Mutational analysis of a minibinder against a SipL SPOCS domain-containing protein

The surface covered by the binder consisted mainly of β-strands, with hydrophobic side chains bordered by charged and polar residues. It belongs to a SipL SPOCS domain-containing protein from a viral metagenome, and the sequence used may represent a single domain. The binder was a 67-residue minibinder with three helices. Every structure and outcome described here was computed, and none was measured.

Target sequence: MNKTRKDKKDDLPVIYEPYMKSVLTTKVLLSITEVGKNIKQNLEKVIVSKTEDRCIVEGYIKPESVNILTYSAGKVHNGHIEFHITYECMVCHPVDGMLIECYCKTITKAGIHAEVVDKNKNIPIIVFIARDHHINNHMFDKVVDNSKLVVRVIGVRFELYDPNICVIGTLKNIVL

Starting binder sequence: NKNKKVDELMKKHKKEFESLKKKYEKKGISENEIKQTMWLFAFLQIDSDFEEILEAIKDYLEEKLEQ

Structure prediction before any mutation:
């Protein structure tokens, strides 16, 4: 019996939270009337409005994760003030070959639709698992609504301001 | 690499994809969901004839409307 426990698949490396802390830079323009006591607050509002709960070039940005680290002295031009901002945030950007955990939401003729859900109930990634890639795969046939799945990423797509990252994946495990 | 092939396919047939998008937006499927579906089947069936890809997209979207 102990030789069967040589299989440490139940103790596989933890599937990571979908986010990595990142440090990013951006330019923000404020009108002169917006510069004052609340400058950091005003800068943060602009960054949040362009980034949180949506995709930017770097990936999906977790809501309530943006934090300004530094901002430049402003440069005045024609009634506006330009700031260079360094901020941190939590970024989700799955890549091909990555293993992710998700939950089955809908099963269709074409395949399984699943979602990655973070601890705050945000959905950074939506996942599709094609039935045509799982012919004669009885594990695939066992998936039901709300099954917790491990999926290997084989395709990723998102566009600026998309609400989620789209992933195509292959089913690797059903988590019990 | 595969995304590059998909982008080339979708650019080559831009008129057809735009027509499909307009059709299903009118039927009440969000633009985002239609675009996701188009990418999904273009990716999964990249080596198929374009007409097969279109038909798969249409079949999927029609099934969704019946739900």
């Amino acid at each position: 019996m102990n030789k069967t426990r040589k299989d440490k698949k139940d103790d596989l490396p933890v599937i990571y939270e979908p986010y990595m802390k990142s440090v990013l830079t951006t330019k923000v323009l404020l009108s002169i009337t917006e510069v004052g006591k609340n400058i950091k607050q005003n800068l943060e509002k602009v960054i949040v409005s362009k980034t949180e709960d949506r995709c930017i070039v770097e990936g999906y940005i977790k809501p309530e994760s943006v934090n300004i680290l530094t901002y430049s002295a402003g440069k005045v031009h024609n009634g506006h003030i330009e700031f260079h901002i360094t901020y941190e945030c939590m970024v989700c950007h799955p890549v091909d070959g990555m293993l992710i955990e998700c939950y089955c939401k809908t099963i269709t003729k074409a395949g399984i639709h699943a979602e990655v859900v973070d601890k705050n109930k945000n959905i950074p990634i939506i996942v599709f698992i094609a039935r045509d890639h799982h012919i004669n795969n009885h594990m695939f046939d066992k998936v039901v609504d709300n099954s917790k799945l491990v999926v290997r990423v084989i395709g990723v797509r998102f566009e600026l301001y998309d609400p989620n990252i789209c992933v195509i994946g292959t089913l690797k495990n059903i988590v019990l | 690499n595969k995304n590059k092939k998909v982008d080339e396919l979708m650019k080559k047939h831009k008129k057809e994809f735009e027509s499909l998008k307009k059709k299903y937006e009118k039927k009440g499927i969000s633009e985002n969901e239609i675009k996701q579906t188009m990418w999904l089947f273009a990716f999964l069936q990249i080596d198929s004839d374009f007409e097969e890809i279109l038909e798969a997209i249409k079949d999927y979207l029609e099934e969704k409307l019946e739900q």

Each trial mutated the current lead, initially the starting binder, and was compared with it. All residues cited with numbers above 100 belong to the target, and the rest to the binder.

1. Lys35Leu replaced a lysine in the binder's second helix that formed a salt bridge with the target's Glu159. Predicted affinity decreased. Leucine found no lasting contact, probably because a hydrocarbon side chain offers nothing to an acidic loop.

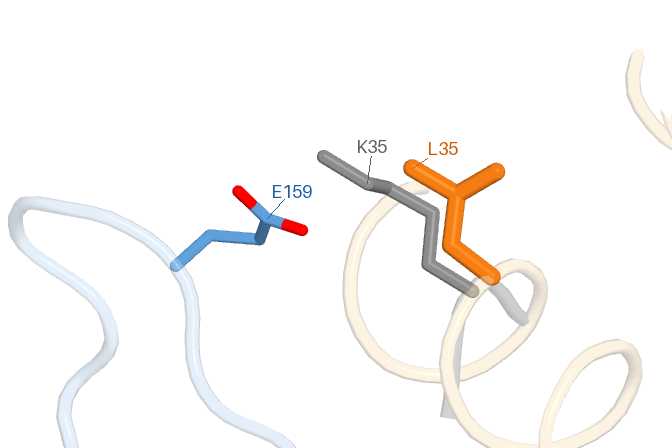
Lys35Leu beside target Glu159, with the old side chain in gray, the new one in orange and target residues in blue. Here and below, any dashes link polar atoms that lie close in one sampled model; a bond that most other predictions lack is treated as absent in the text.

2. Phe43Asp/Tyr60Lys changed two aromatic residues. Phe43, in the second helix, lay against Ile154, Gly155 and Ile168, while Tyr60, in the third, touched Ala110 and hydrogen-bonded to His113. The variant ranked far worse, and no reliable binding arrangement was predicted. Burying a carboxylate against isoleucines would be costly, but the effects of the two mutations could not be separated.

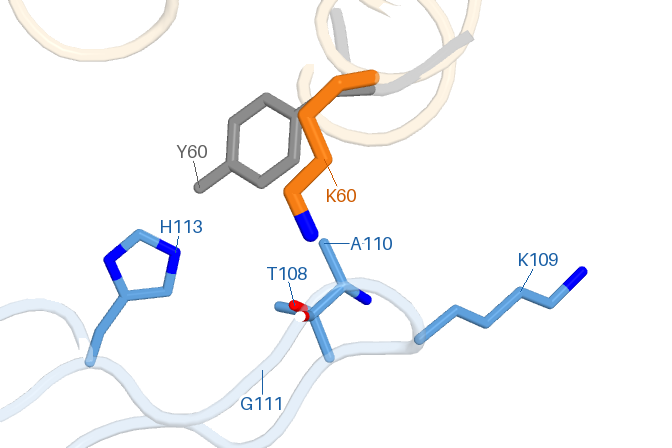
Tyr60Lys, with the variant overlaid on the earlier design's pose, near target Thr108, Lys109, Ala110 and His113.

3. Glu63Gln removed the charge from a third-helix residue that rested against the target's Lys109. The variant was predicted to bind much worse. Glutamine only grazed Lys109, and the binder's Asn3 lost its hydrogen bond to the Val156 backbone. Since the two side chains are similar in size, attraction between glutamate and lysine may have helped to hold this helix in place.

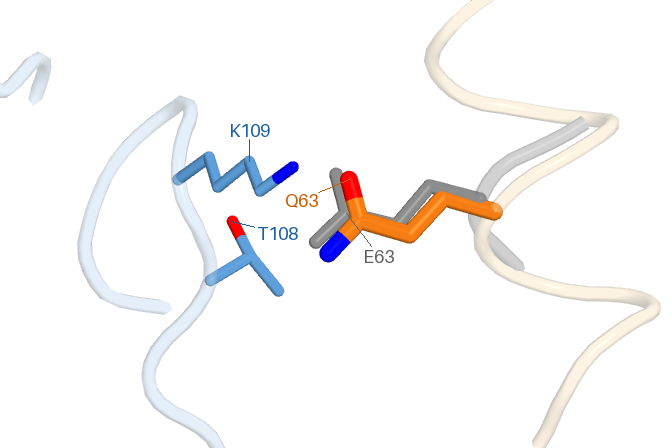
Glu63Gln beside target Thr108 and Lys109.

4. Trp39Leu shrank a second-helix side chain that spanned Gly155, Val156, Arg157, Cys166 and Ile168. Predicted affinity fell sharply, and the complex could no longer be modelled with confidence. Glycine leaves room on a strand's surface for a broad, flat ring, and leucine was probably too small to cover that space.

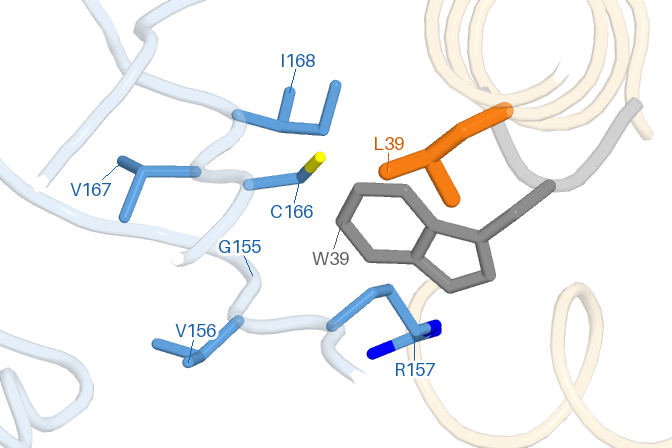
Trp39Leu among target Gly155, Val156, Arg157, Cys166 and Ile168.

5. Leu40Tyr/Phe43Trp enlarged two residues of the second helix. Leu40 had touched Phe128 and Ile168, and Phe43 had covered Ile154, Gly155 and Ile168. The pair outperformed the starting binder in silico by a wide margin and became the current lead. Tyr40 additionally reached Cys166 and hydrogen-bonded to the Ile126 backbone, while Trp43 kept the phenylalanine's partners. Elsewhere, Asn32 gained a hydrogen bond to Asn164, Lys35 a salt bridge to Asp162, and Gln36 a contact with Ile126, whereas Tyr60 left Ala110 and His113. Fuller coverage of the hydrophobic strands was a plausible cause, though neither mutation could be credited alone.

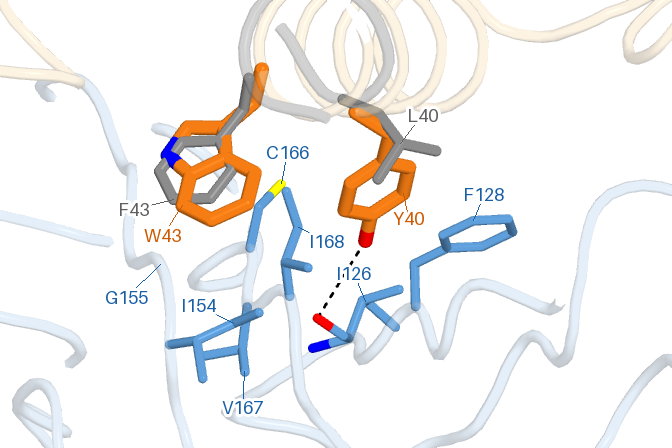
Leu40Tyr/Phe43Trp against target Ile126, Phe128, Ile154, Gly155, Cys166 and Ile168.

6. Asp7His/Phe41Met altered a first-helix aspartate that paired with Arg157 and a second-helix phenylalanine that touched Ala110. The result ranked far worse than the current lead. His7 had no stable partner, and Met41 contacted Phe128 instead of Ala110. Tyr60 moved from Phe128 back to His113, and the hydrogen bonds from Asn32 and Tyr40 disappeared. Either the lost salt bridge or the rearranged packing could have been responsible.

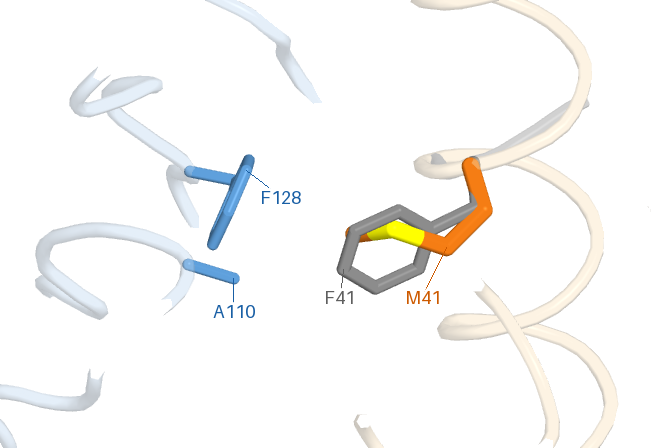
Phe41Met near target Ala110 and Phe128.

7. Gln36Asn shortened a second-helix amide that lay against Ile126 and Cys166. Predicted affinity was essentially unchanged, and the current lead was retained. Asn36 reached only Cys166, Asn32 and Tyr40 lost their hydrogen bonds, and Tyr40 left Cys166. These interactions therefore appeared to contribute little.

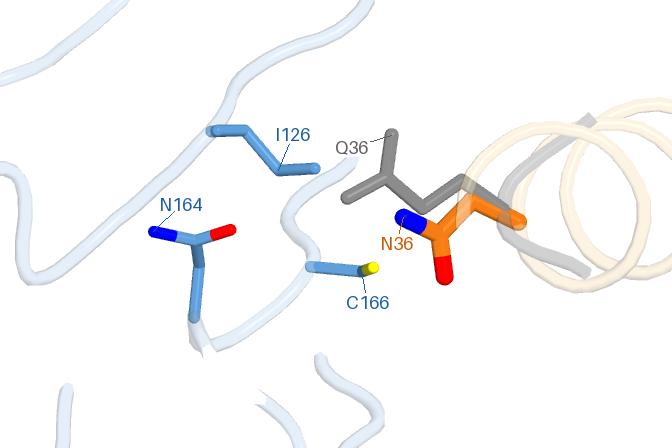
Gln36Asn near target Ile126, Asn164 and Cys166.

8. Tyr60Phe/Glu63Asp trimmed two third-helix residues. In the current lead, Tyr60 touched Thr108 and Phe128, while Glu63 contacted Thr108 and Lys109 and hydrogen-bonded to the latter's backbone. The variant underperformed in silico. Phe60 kept Thr108 but exchanged Phe128 for Ala110 and His113, and Asp63 formed a salt bridge with Lys109 without the backbone bond. The Asn32 and Tyr40 contacts lost in trial 7 were again absent. Glutamate's reach may matter alongside its charge, although the missing tyrosine hydroxyl could also explain the decline.

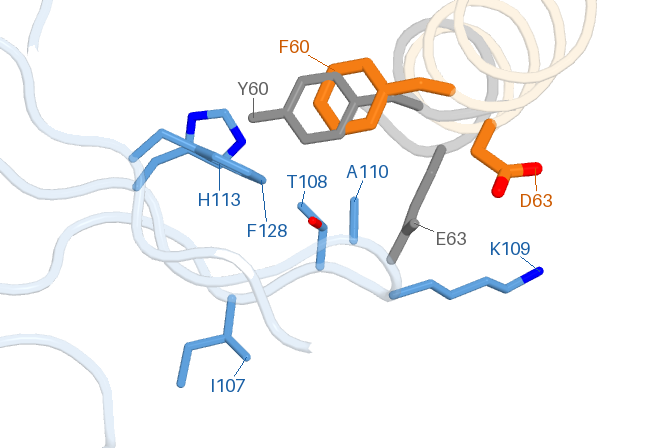
Tyr60Phe/Glu63Asp near target Thr108, Lys109, Ala110, His113 and Phe128.

9. Asp7Arg/Glu63Gln replaced the binder's acidic partners for Arg157 and Lys109. Predicted affinity decreased steeply. Arg7 made no persistent contact, and Gln63 again only brushed Lys109. Asn3 lost its bond to Val156, and Gln36 its contact with Ile126. Repulsion between the arginines was possible, but Glu63Gln alone had caused a large drop in trial 3, so the cost of Asp7Arg remained uncertain.

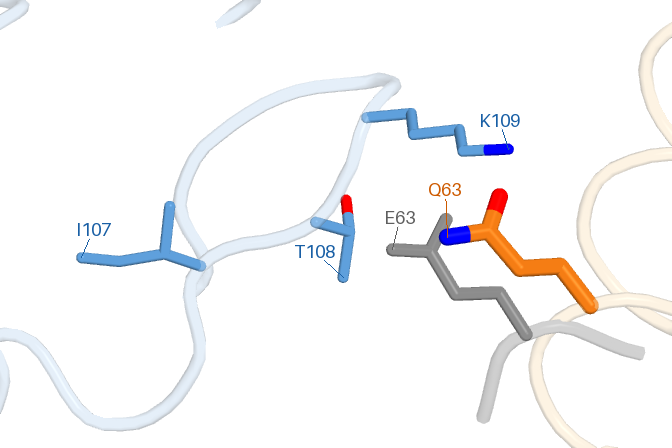
Glu63Gln beside target Ile107, Thr108 and Lys109.

10. Tyr40His placed a smaller, more polar ring where tyrosine touched Phe128, Cys166 and Ile168 and bonded to the Ile126 backbone. The variant ranked about level with the current lead, which was kept. His40 retained only Phe128 and Ile168, while the binder's Lys64 gained a hydrogen bond to Thr106. The tyrosine's backbone bond again seemed dispensable.

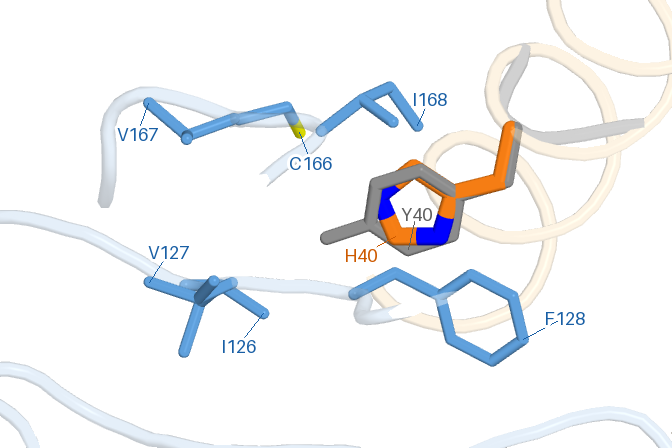
Tyr40His near target Ile126, Phe128, Cys166 and Ile168.

11. Tyr40Ile substituted a branched aliphatic side chain for the same tyrosine, with its hydrophobic contacts and its bond to Ile126. Predicted affinity increased, and the variant became the current lead, carrying Trp43 forward. Ile40 contacted Phe128, Cys166 and Ile168 without that bond. Gln36 gained a hydrogen bond to Asn164, while Asn3 lost its bond to Val156. A compact, wholly nonpolar side chain probably suited this hydrophobic patch better than either polar ring.

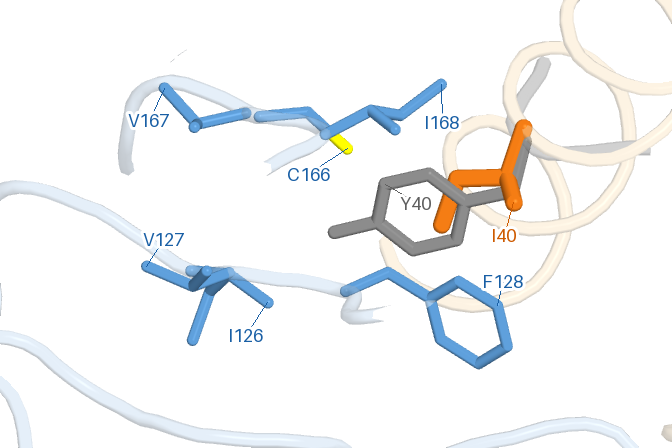
Tyr40Ile near target Ile126, Phe128, Cys166 and Ile168.

12. Asn32Gln lengthened a second-helix residue that touched Pro163 and hydrogen-bonded to Asn164. The ranking hardly moved, and the mutation was not adopted. Glutamine kept the proline contact but not the hydrogen bond, suggesting that the bond was worth little at this polar loop.

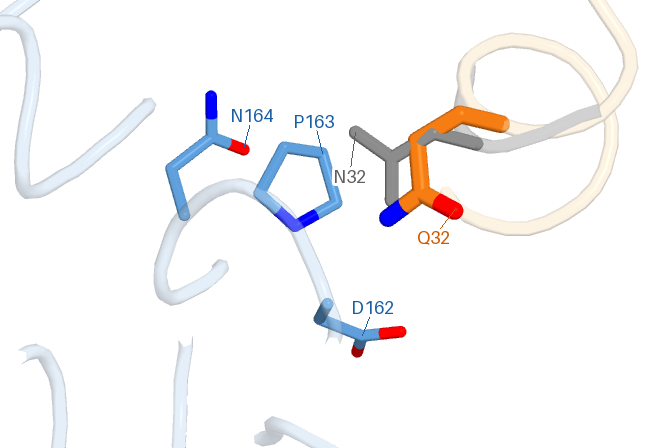
Asn32Gln beside target Asp162, Pro163 and Asn164.

13. Lys4Asp/Asn32Gln combined the same replacement at Pro163 and Asn164 with a charge reversal at a first-helix lysine that had no regular target partner. The variant was predicted to bind about as well as the current lead, which remained in place. Gln32 again touched only Pro163, and Asp4 stayed unengaged. Charge at position 4 thus seemed unimportant.

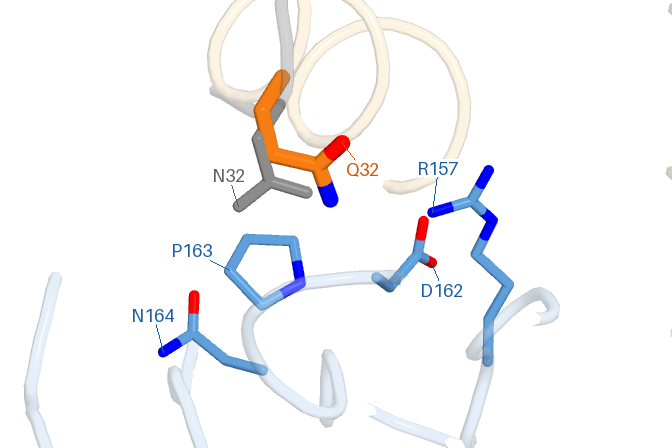
Asn32Gln near target Arg157, Asp162, Pro163 and Asn164.

14. Phe41Val reduced the size of the residue that touched Ala110. This variant ranked worse. Valine made no sustained contact with the target, Ile40 left Ile168, and both Asn32 and Gln36 lost their bonds to Asn164. Tyr60 reached Ala110 and Asn3 regained its bond to Val156, evidently without compensating. The large ring may have both reached the target's loop and supported the neighbouring packing.

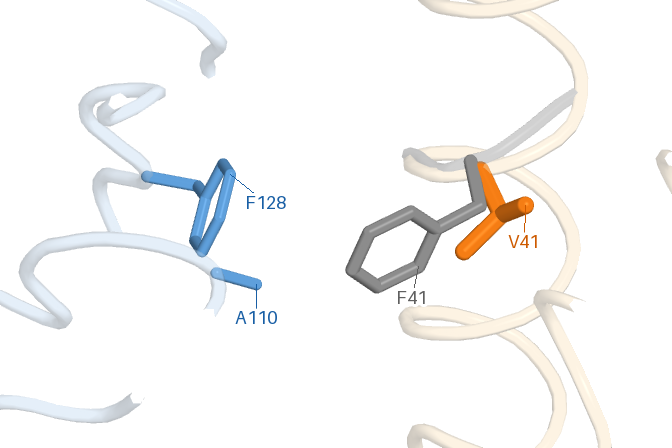
Phe41Val near target Ala110 and Phe128.

15. Asn1Ser/Gln36Asn changed the binder's first residue, which had no consistent target contact, and the glutamine that now touched Ile126 and Cys166 and bonded to Asn164. Predicted affinity stayed about the same, and neither mutation was kept. Ser1 remained unengaged, and Asn36 held Ile126 and Cys166. Neither Asn32 nor Asn36 bonded to Asn164, implying that the Gln36 bond gained in trial 11 was not the main source of that improvement.

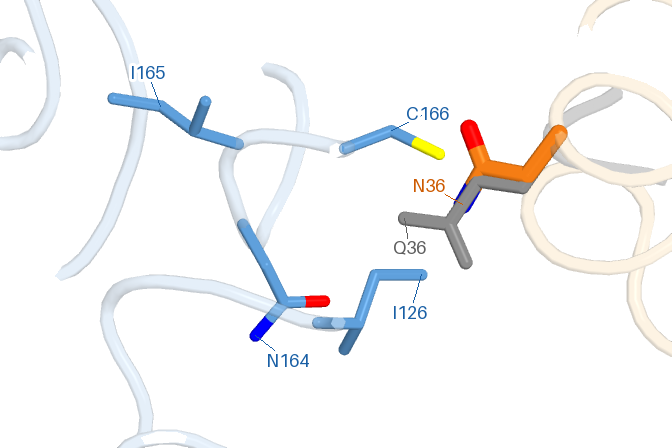
Gln36Asn near target Ile126, Asn164, Ile165 and Cys166.

16. Lys23Glu/Gln36Asn reversed the charge of a first-helix lysine without a stable target partner and again shortened the glutamine at Ile126, Asn164 and Cys166. The variant performed comparably to the current lead in silico and did not replace it. Glu23 stayed unengaged, Asn36 kept only Cys166, and both bonds to Asn164 were lost. Positions 23 and 36 appeared tolerant of these changes.

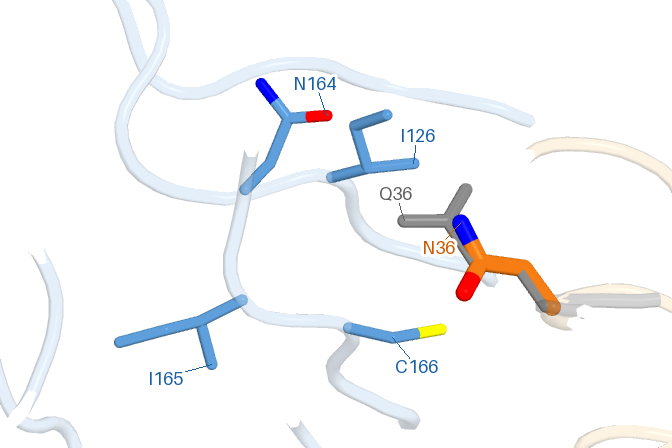
Gln36Asn beside target Ile126, Asn164, Ile165 and Cys166.

The best design overall came from trial 11 and differed from the start by Leu40Ile/Phe43Trp. It ranked far better than the starting binder, and its interface was predicted with confidence.

Final binder sequence: NKNKKVDELMKKHKKEFESLKKKYEKKGISENEIKQTMWIFAWLQIDSDFEEILEAIKDYLEEKLEQ

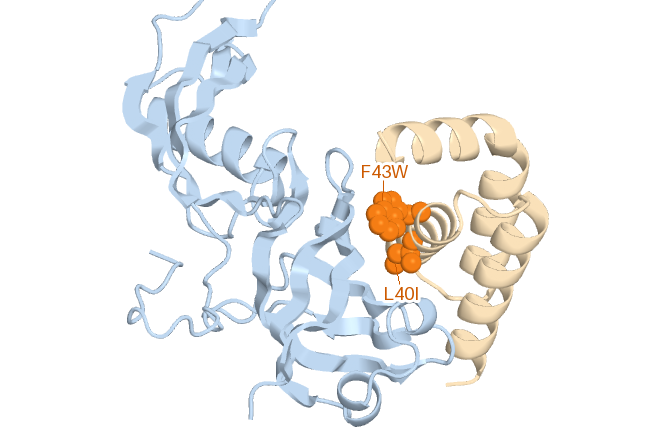
The whole final complex, with the target in pale blue, the binder in pale orange and the side chains that differ from the start as orange spheres.

The predictions favored a hydrophobic second helix laid across the target's strands. Its main elements were tryptophan at position 39, spanning Gly155 to Arg157, Cys166 and Ile168, and a large aromatic at 43, over Ile154, Gly155 and Ile168. Isoleucine was preferred to tyrosine at 40, against Phe128, and phenylalanine to valine at 41, beside Ala110. Leu44, never varied, completed this surface at Phe128, Ala130 and Ile168, and Tyr60 joined it from the third helix.

Around this core, the predictions favored complementary charges: Lys35 facing Glu159 and Asp162, Glu63 facing Lys109 and, less certainly because it was never changed alone, Asp7 facing Arg157. They argued against shrinking Trp39 or Phe41 and against neutralizing Lys35 or Glu63, with more tentative evidence against placing charges at 43 and 60. The changes tried at positions 1, 4, 23, 32 and 36 made little difference, and hydrogen bonds to Asn164 or the Ile126 backbone appeared to matter less to predicted affinity than hydrophobic fit and charge pairing.